Side-chain replacements in a minibinder directed at a DUF1801 domain-containing protein

Target (DUF1801 domain-containing protein, Bacteroidota): MKAIDEFYHRQPEPQRAYFLFLREFILGIDPLINESLKYGMPFFSVNGKMFCYLWFHKKYRLPYFGIVEGTLVCDDDFIAEKRARMKILLIESYDDLPLGKIQTTITALLPHYI

Starting binder (69 residues): MSRRRRQRRRRRRILRRMLAILDRAERNARSGASRRRIRLMRQRARFLFENGSEYAFERARQFFRRIFV

The site comprised a helical stretch of the target from Pro14 to Ile29, the flanking loop residues Glu13, Asp30 and Pro31, and a second segment from Tyr94 to Gln103. It offered nonpolar side chains, including Phe21, Phe25, Leu97 and Leu99, alongside acidic ones such as Glu13 and Glu24. The binder faced it with helices 2 and 3.

All structures and binding changes were computed, reflecting a model's assessment of each variant's interface, and none was measured. Each trial was built on and compared with the baseline, the best design up to that point. Replaced residues belong to the binder, and the residues they touched belong to the target.

Trial 1. Tyrosine was introduced in place of Arg44, which lay against target Phe21 from helix 2, and arginine in place of Gln62, which had no lasting contact from helix 3. Modeling suggested that the binder gained affinity, and both replacements entered the baseline. Tyr44 reached Phe25 as well as Phe21, Arg62 stayed out of contact, and binder Tyr55 gained a hydrogen bond to the Leu27 backbone. An aromatic ring plausibly suited the phenylalanines, although neither replacement was tested alone.

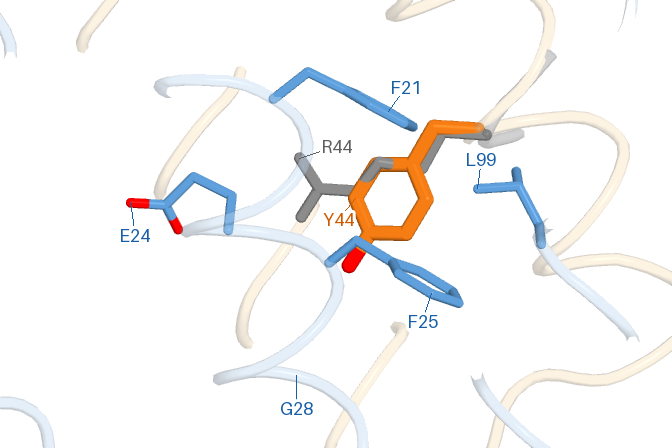
Tyrosine in place of Arg44, with the old side chain in gray, the new one in orange, and target Phe21, Glu24, Phe25, Gly28 and Leu99 in blue. Only one of the repeated predictions is pictured each time, with dashes for its possible hydrogen bonds; only those that persist from model to model count as bonds in the text.

Trial 2. Arginine was put in place of Phe63, which rested against target Glu24 from helix 3. For predicted binding, this was strongly detrimental. Arg63 still touched Glu24 but formed no salt bridge. Binder Tyr55 lost its backbone hydrogen bond, and binder Arg37 paired with Glu13 while approaching the like-charged target Arg16. The position apparently needed a nonpolar ring more than a complementary charge.

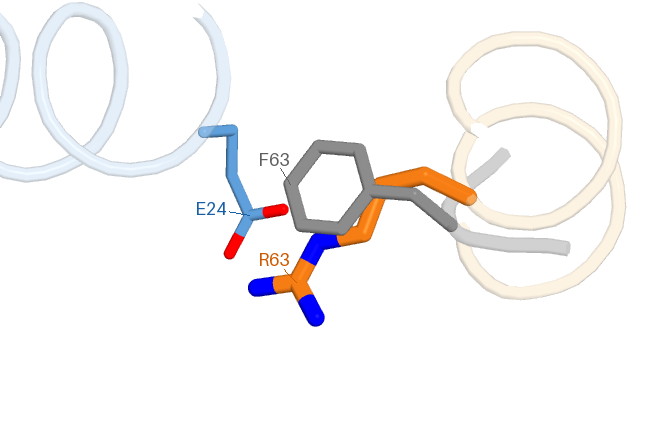
Arginine in place of Phe63, shown with target Glu24.

Trial 3. Glutamate was put in place of Gln43, which hydrogen-bonded to the target's Leu97 backbone, and alanine in place of Phe47, which contacted Phe25, Leu99, Gly100 and Gln103. In the prediction, the pair seemed to hurt binding severely, and the binder could not be placed reliably. Glutamate cannot donate a hydrogen bond as glutamine does, and alanine would leave a nonpolar patch uncovered. Either could have been responsible.

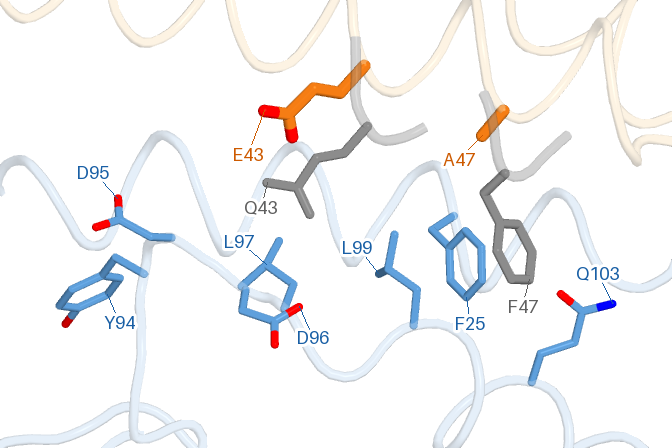
Glutamate in place of Gln43 and alanine in place of Phe47, with target Phe25, Tyr94, Asp95, Asp96, Leu97, Leu99 and Gln103.

Trial 4. Valine went in place of Leu40, which sat against target Ala17, Phe21 and Leu97, and lysine in place of Ala56, which grazed Gly28. Modeling indicated a large loss of affinity, with no dependable arrangement of the complex. The shorter, branched valine may have underfilled its site, or lysine may have brought charge against a nonpolar surface.

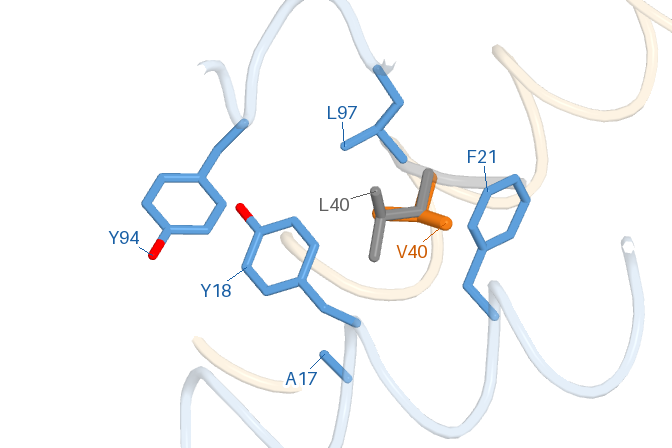
Valine in place of Leu40, with the variant laid onto the earlier design's pose, near target Ala17, Tyr18, Phe21, Tyr94 and Leu97.

Trial 5. Proline was put in place of Arg39, a helix 2 residue that formed a salt bridge with target Asp95. As far as modeled binding went, this was detrimental. Pro39 had no persistent contact, and binder Arg37 came to touch Ala17. Because proline lacks a backbone amide hydrogen, it probably disturbed a helix that carried much of the interface.

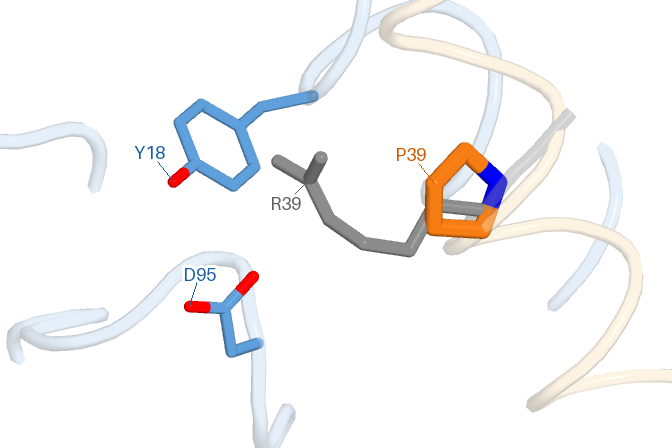
Proline in place of Arg39, shown with target Tyr18 and Asp95.

Trial 6. Glutamate was put in place of Tyr55, which covered target Gly28, Asp30 and Pro31 and hydrogen-bonded to the Leu27 backbone, and leucine in place of Ala56, which skimmed Gly28. The combination appeared to hurt predicted binding badly, and the binder's position became uncertain. Removing a ring and adding negative charge near Asp30 was a plausible cause, but crowding by leucine could not be excluded.

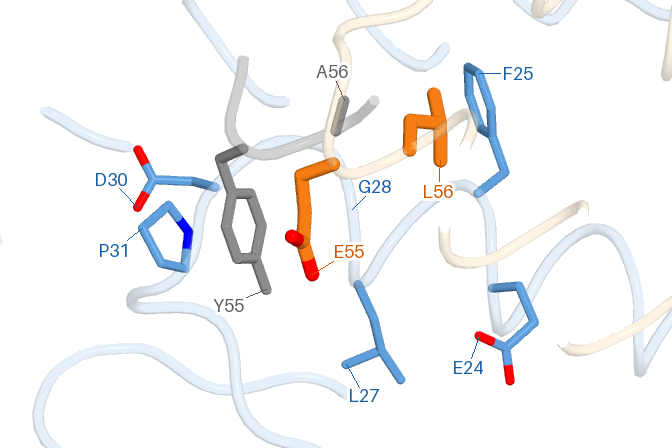
Glutamate in place of Tyr55 and leucine in place of Ala56, with target Glu24, Phe25, Leu27, Gly28, Asp30 and Pro31.

Trial 7. Methionine was put in place of Ala56, which had only slight contact with target Gly28. Modeling suggested a gain in affinity, and the variant became the baseline. Met56 lay against Phe25, Gly28 and Ile29, and binder Arg66 formed a salt bridge with Glu24. Binder Ala33 lost contact with Glu13, and Tyr55 lost its backbone hydrogen bond. The flexible, unbranched side chain probably filled nonpolar space beyond alanine's reach.

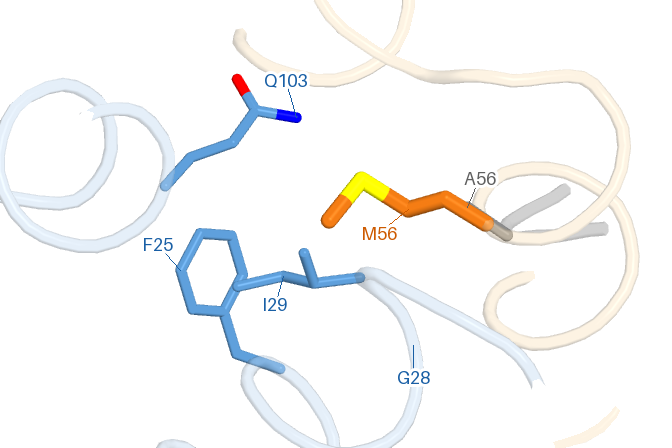
Methionine in place of Ala56, shown with target Phe25, Gly28, Ile29 and Gln103.

Trial 8. Serine was put in place of Phe47, whose ring met target Phe25, Leu99, Gly100 and Gln103. The computed effect on binding was highly detrimental. Ser47 only brushed Phe25 and Leu99, while binder Met56 traded Gly28 for Gln103. A small polar side chain presumably could not cover this largely nonpolar patch.

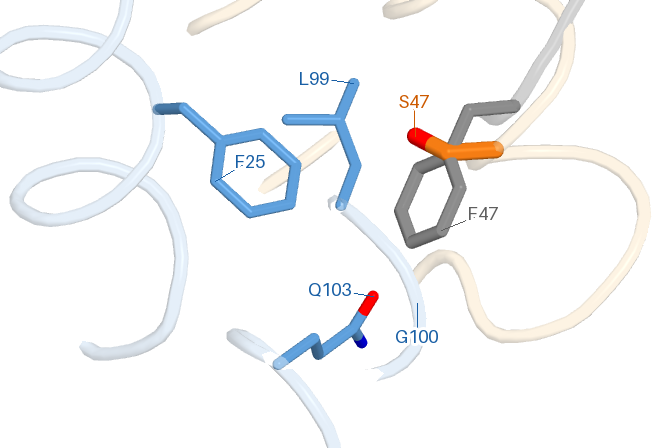
Serine in place of Phe47, shown with target Phe25, Leu99, Gly100 and Gln103.

Trial 9. Arginine was put in place of Tyr55, which lay across target Gly28, Asp30 and Pro31. This seemed to hurt modeled binding greatly. Arg55 kept Pro31 and hydrogen-bonded to the Leu27 backbone, but left Gly28 and Asp30, and binder Met41 reached Phe21. Broad contact from a flat ring was probably worth more here than the added hydrogen bond.

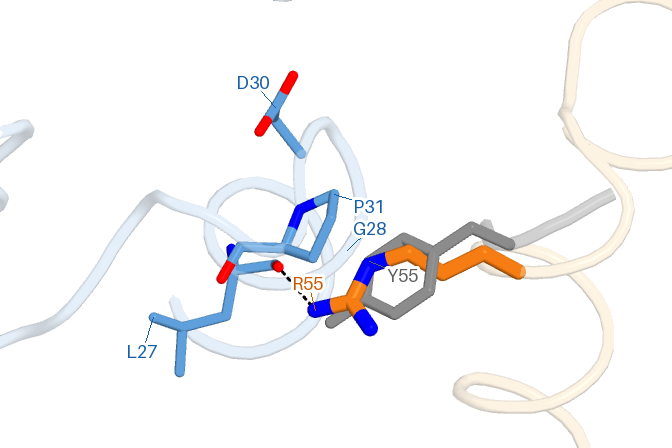
Arginine in place of Tyr55, shown with target Leu27, Gly28, Asp30 and Pro31.

Trial 10. Tyrosine was put in place of Phe47, which occupied the patch formed by target Phe25, Leu99, Gly100 and Gln103. Modeling suggested that affinity rose, and the replacement was carried into the baseline. Tyr47 kept those contacts and added a hydrogen bond to Gln103. Binder Asn51 gave up its own hydrogen bond to Gln103, and Arg39 lost its salt bridge with Asp95. Tyrosine likely succeeded by preserving the ring while serving the polar edge of the patch.

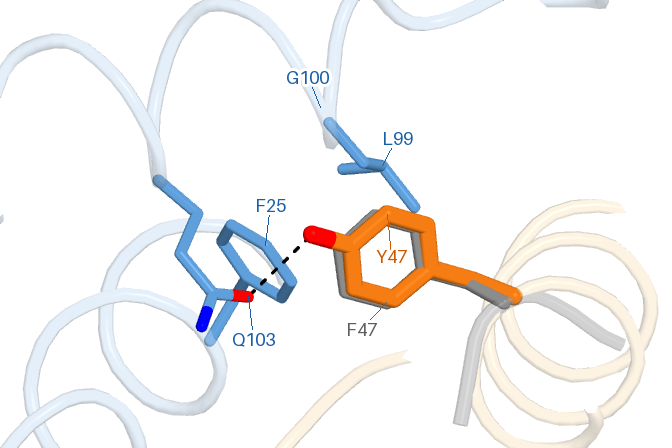
Tyrosine in place of Phe47, shown with target Phe25, Leu99, Gly100 and Gln103.

Trial 11. Phenylalanine was put in place of Tyr55, which contacted target Gly28, Asp30 and Pro31, and glutamate in place of Arg66, which formed a salt bridge with Glu24. For predicted binding, the pair was strongly detrimental. Phe55 kept the tyrosine's contacts, whereas Glu66 did not engage the target. Binder Arg39 and Gln43 made polar contacts with Asp95. Charge reversal beside Glu24 was the likelier cause, although this trial did not isolate it.

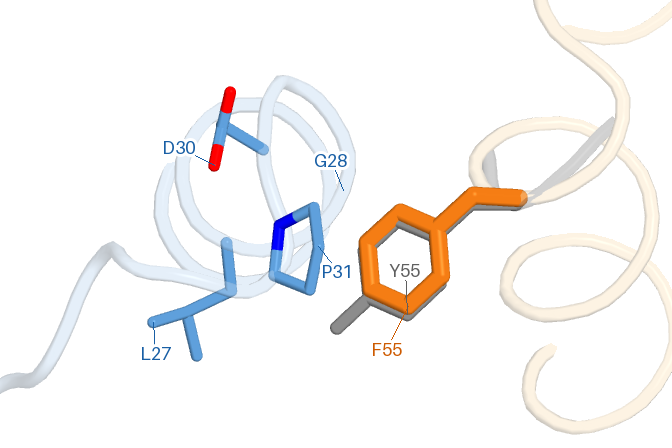
Phenylalanine in place of Tyr55, shown with target Leu27, Gly28, Asp30 and Pro31.

Trial 12. Glutamate was put in place of Arg17, a helix 1 residue without sustained target contact, and phenylalanine in place of Tyr55, which rested on Gly28, Asp30 and Pro31. Together they seemed to hurt computed binding severely. Glu17 remained out of contact and Phe55 kept the same partners. Binder Phe63 lost Phe21, while Met41 gained Phe21 and Met56 gained Gln103. These shifts did not readily explain so large a loss.

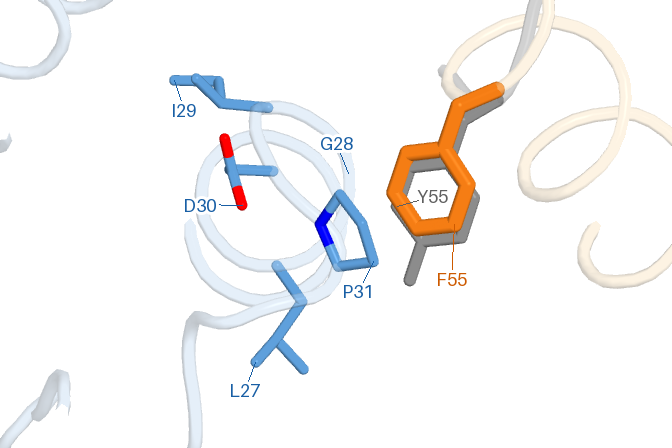
Phenylalanine in place of Tyr55, shown with target Leu27, Gly28, Ile29, Asp30 and Pro31.

Trial 13. Methionine was put in place of Leu40, which by then nestled among target Ala17, Tyr18, Phe21, Tyr94 and Leu97. Modeling suggested that the binder lost affinity. Met40 touched the same residues, binder Arg36 lost Ala17, and binder Arg37 and Gln43 gained contacts with Glu13 and Leu97, respectively. The contacts gave no clear explanation, but leucine's shape may have fitted the pocket better.

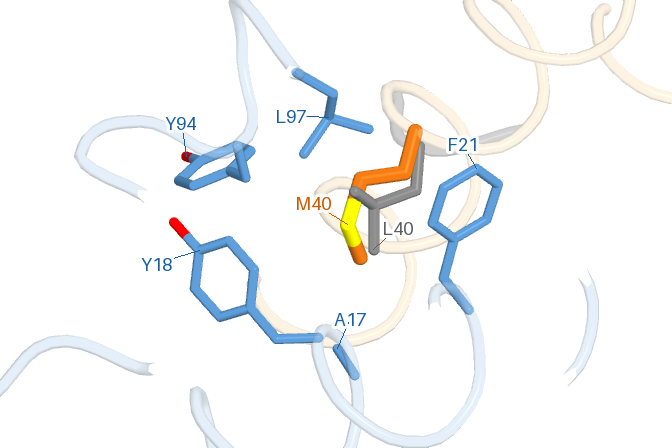
Methionine in place of Leu40, shown with target Ala17, Tyr18, Phe21, Tyr94 and Leu97.

Trial 14. Glutamine was put in place of Arg36, which formed a salt bridge with target Glu13, lay along Pro14, Ala17 and Tyr94, and made a backbone hydrogen bond with Tyr94. The predicted effect on binding was detrimental. Gln36 retained only Pro14, although binder Arg39 regained its salt bridge with Asp95. Both the charge and the length of arginine probably mattered.

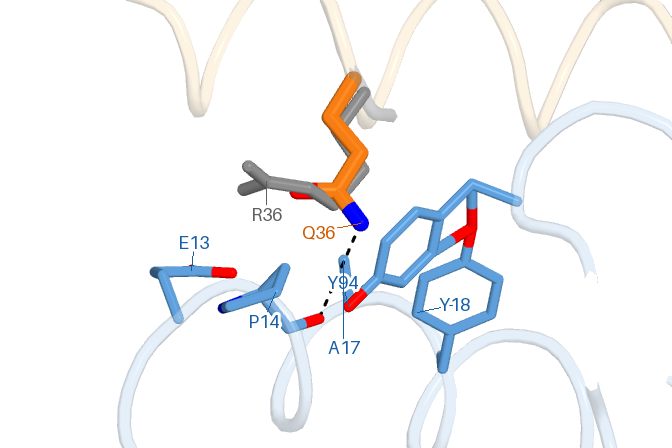
Glutamine in place of Arg36, shown with target Glu13, Pro14, Ala17, Tyr18 and Tyr94.

Trial 15. Asparagine was put in place of Arg59, which formed a salt bridge with target Glu24 and leaned on Leu27. This appeared to hurt modeled binding. Asn59 merely grazed Gly28, and binder Met56 lost Gly28 and Ile29. Binder Arg37 and Arg39 paired with Glu13 and Asp95, with Arg37 again near target Arg16. The short, neutral side chain presumably could not hold helix 3 as closely.

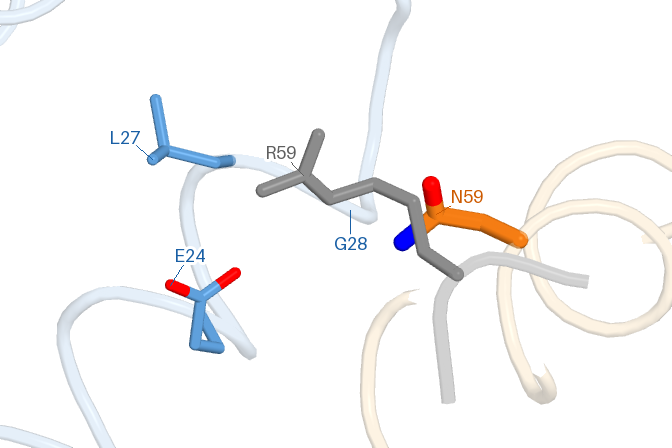
Asparagine in place of Arg59, shown with target Glu24, Leu27 and Gly28.

Trial 16. Glycine was put in place of Arg39, which in this baseline made only marginal contact with target Asp95. Modeling suggested that the binder retained about the same affinity, and the baseline was left unchanged. Gly39 had no regular target contact. The side chain thus seemed dispensable, consistent with a backbone effect of proline in trial 5.

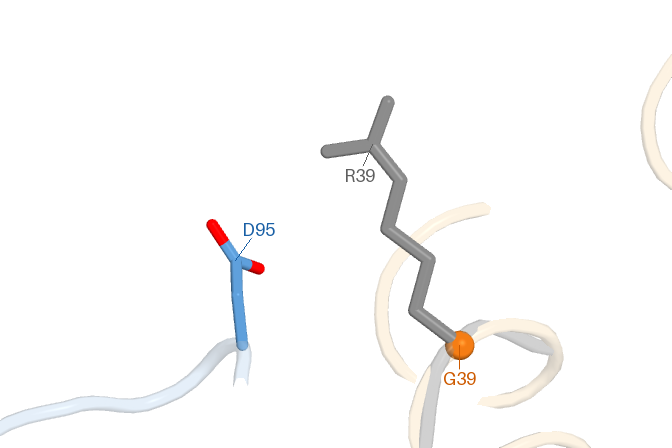
Glycine in place of Arg39, shown with target Asp95.

Trial 17. Alanine was put in place of Phe63, which now contacted target Phe21 and Glu24. As far as predicted binding went, this was highly detrimental. Ala63 fell out of contact, binder Arg66 lost its salt bridge with Glu24, Gln43 left Asp95, and Met56 exchanged Gly28 for Gln103. Taken with trial 2, this suggested that the ring helped seat helix 3 on the target.

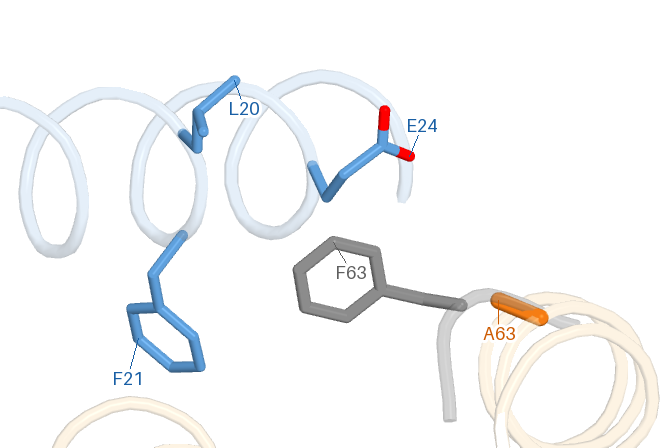
Alanine in place of Phe63, shown with target Leu20, Phe21 and Glu24.

Trial 18. Phenylalanine alone was put in place of Tyr55, which spanned target Gly28, Asp30 and Pro31. The replacement seemed binding-neutral in the model and was not carried forward. Phe55 preserved those contacts, although binder Phe63 lost Phe21. The hydroxyl therefore appeared unnecessary. The losses in trials 11 and 12 probably arose from Glu66 and Glu17, alone or in combination with Phe55. Glu17 may have acted through the binder's fold or overall charge.

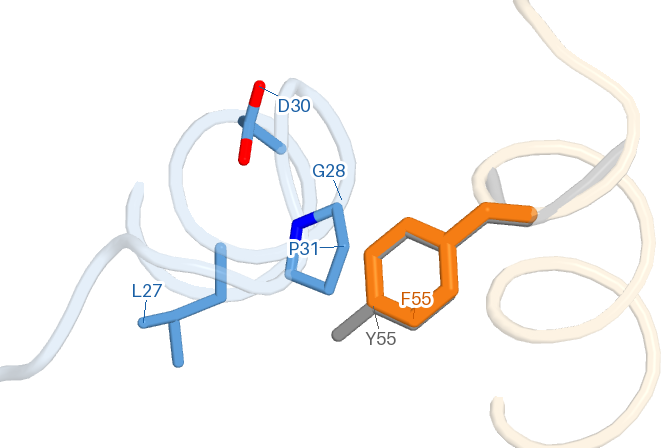
Phenylalanine in place of Tyr55, shown with target Leu27, Gly28, Asp30 and Pro31.

Trial 19. Methionine was put in place of Leu40, which contacted target Ala17, Tyr18, Phe21, Tyr94 and Leu97, and alanine in place of Phe63, which contacted Phe21 and Glu24. Modeling indicated a large drop in affinity. Met40 kept the leucine's partners, Ala63 touched only Glu24, and binder Arg36 lost Ala17. Each replacement had been unfavorable alone, and the size of the drop resembled that seen with Ala63.

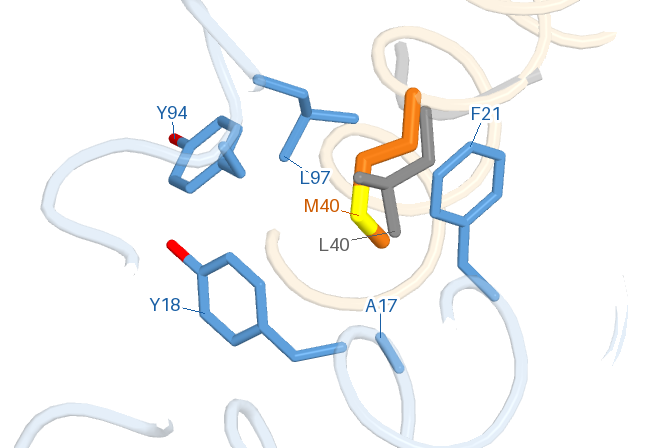
Methionine in place of Leu40, shown with target Ala17, Tyr18, Phe21, Tyr94 and Leu97.

The best design overall was that of trial 10, carrying Tyr44, Tyr47, Met56 and Arg62. It was predicted to bind far better than the starting design, and its interface was modeled with confidence.

Final binder: MSRRRRQRRRRRRILRRMLAILDRAERNARSGASRRRIRLMRQYARYLFENGSEYMFERARRFFRRIFV

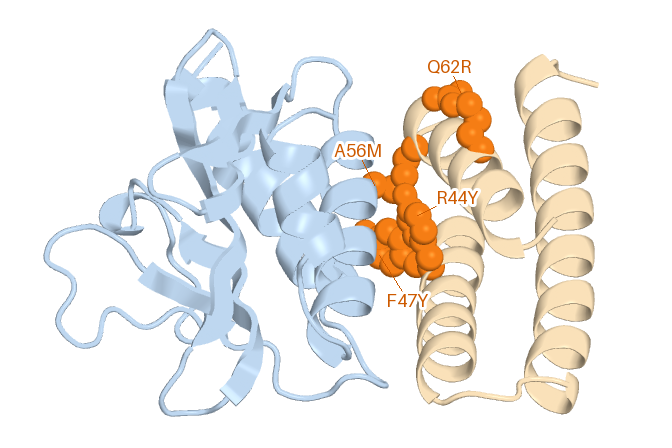
The final complex, with the target in pale blue, the binder in pale orange, and side chains that differ from the start as orange spheres.

The predictions favored a nonpolar and aromatic core with basic residues at its edges. On binder helix 2, they favored leucine at position 40, in the pocket between target Ala17, Phe21 and Leu97, and an aromatic ring at 47, preferably tyrosine with its hydrogen bond to target Gln103. Tyr44 against target Phe21 and Phe25, and Gln43 bonded to the target backbone, fitted this picture but were never varied alone. On helix 3, the predictions favored tyrosine or phenylalanine at 55 over target Gly28 and Pro31, methionine at 56 against target Phe25 and Ile29, and phenylalanine at 63. They also favored arginine at 36 for target Glu13, and at 59 and probably 66 for target Glu24.

The predictions disfavored small or charged side chains in place of the interface rings, shorter neutral residues at 36 and 59, methionine at 40, and proline within helix 2. Every variant that introduced glutamate was also predicted to bind far worse, although each carried a second replacement.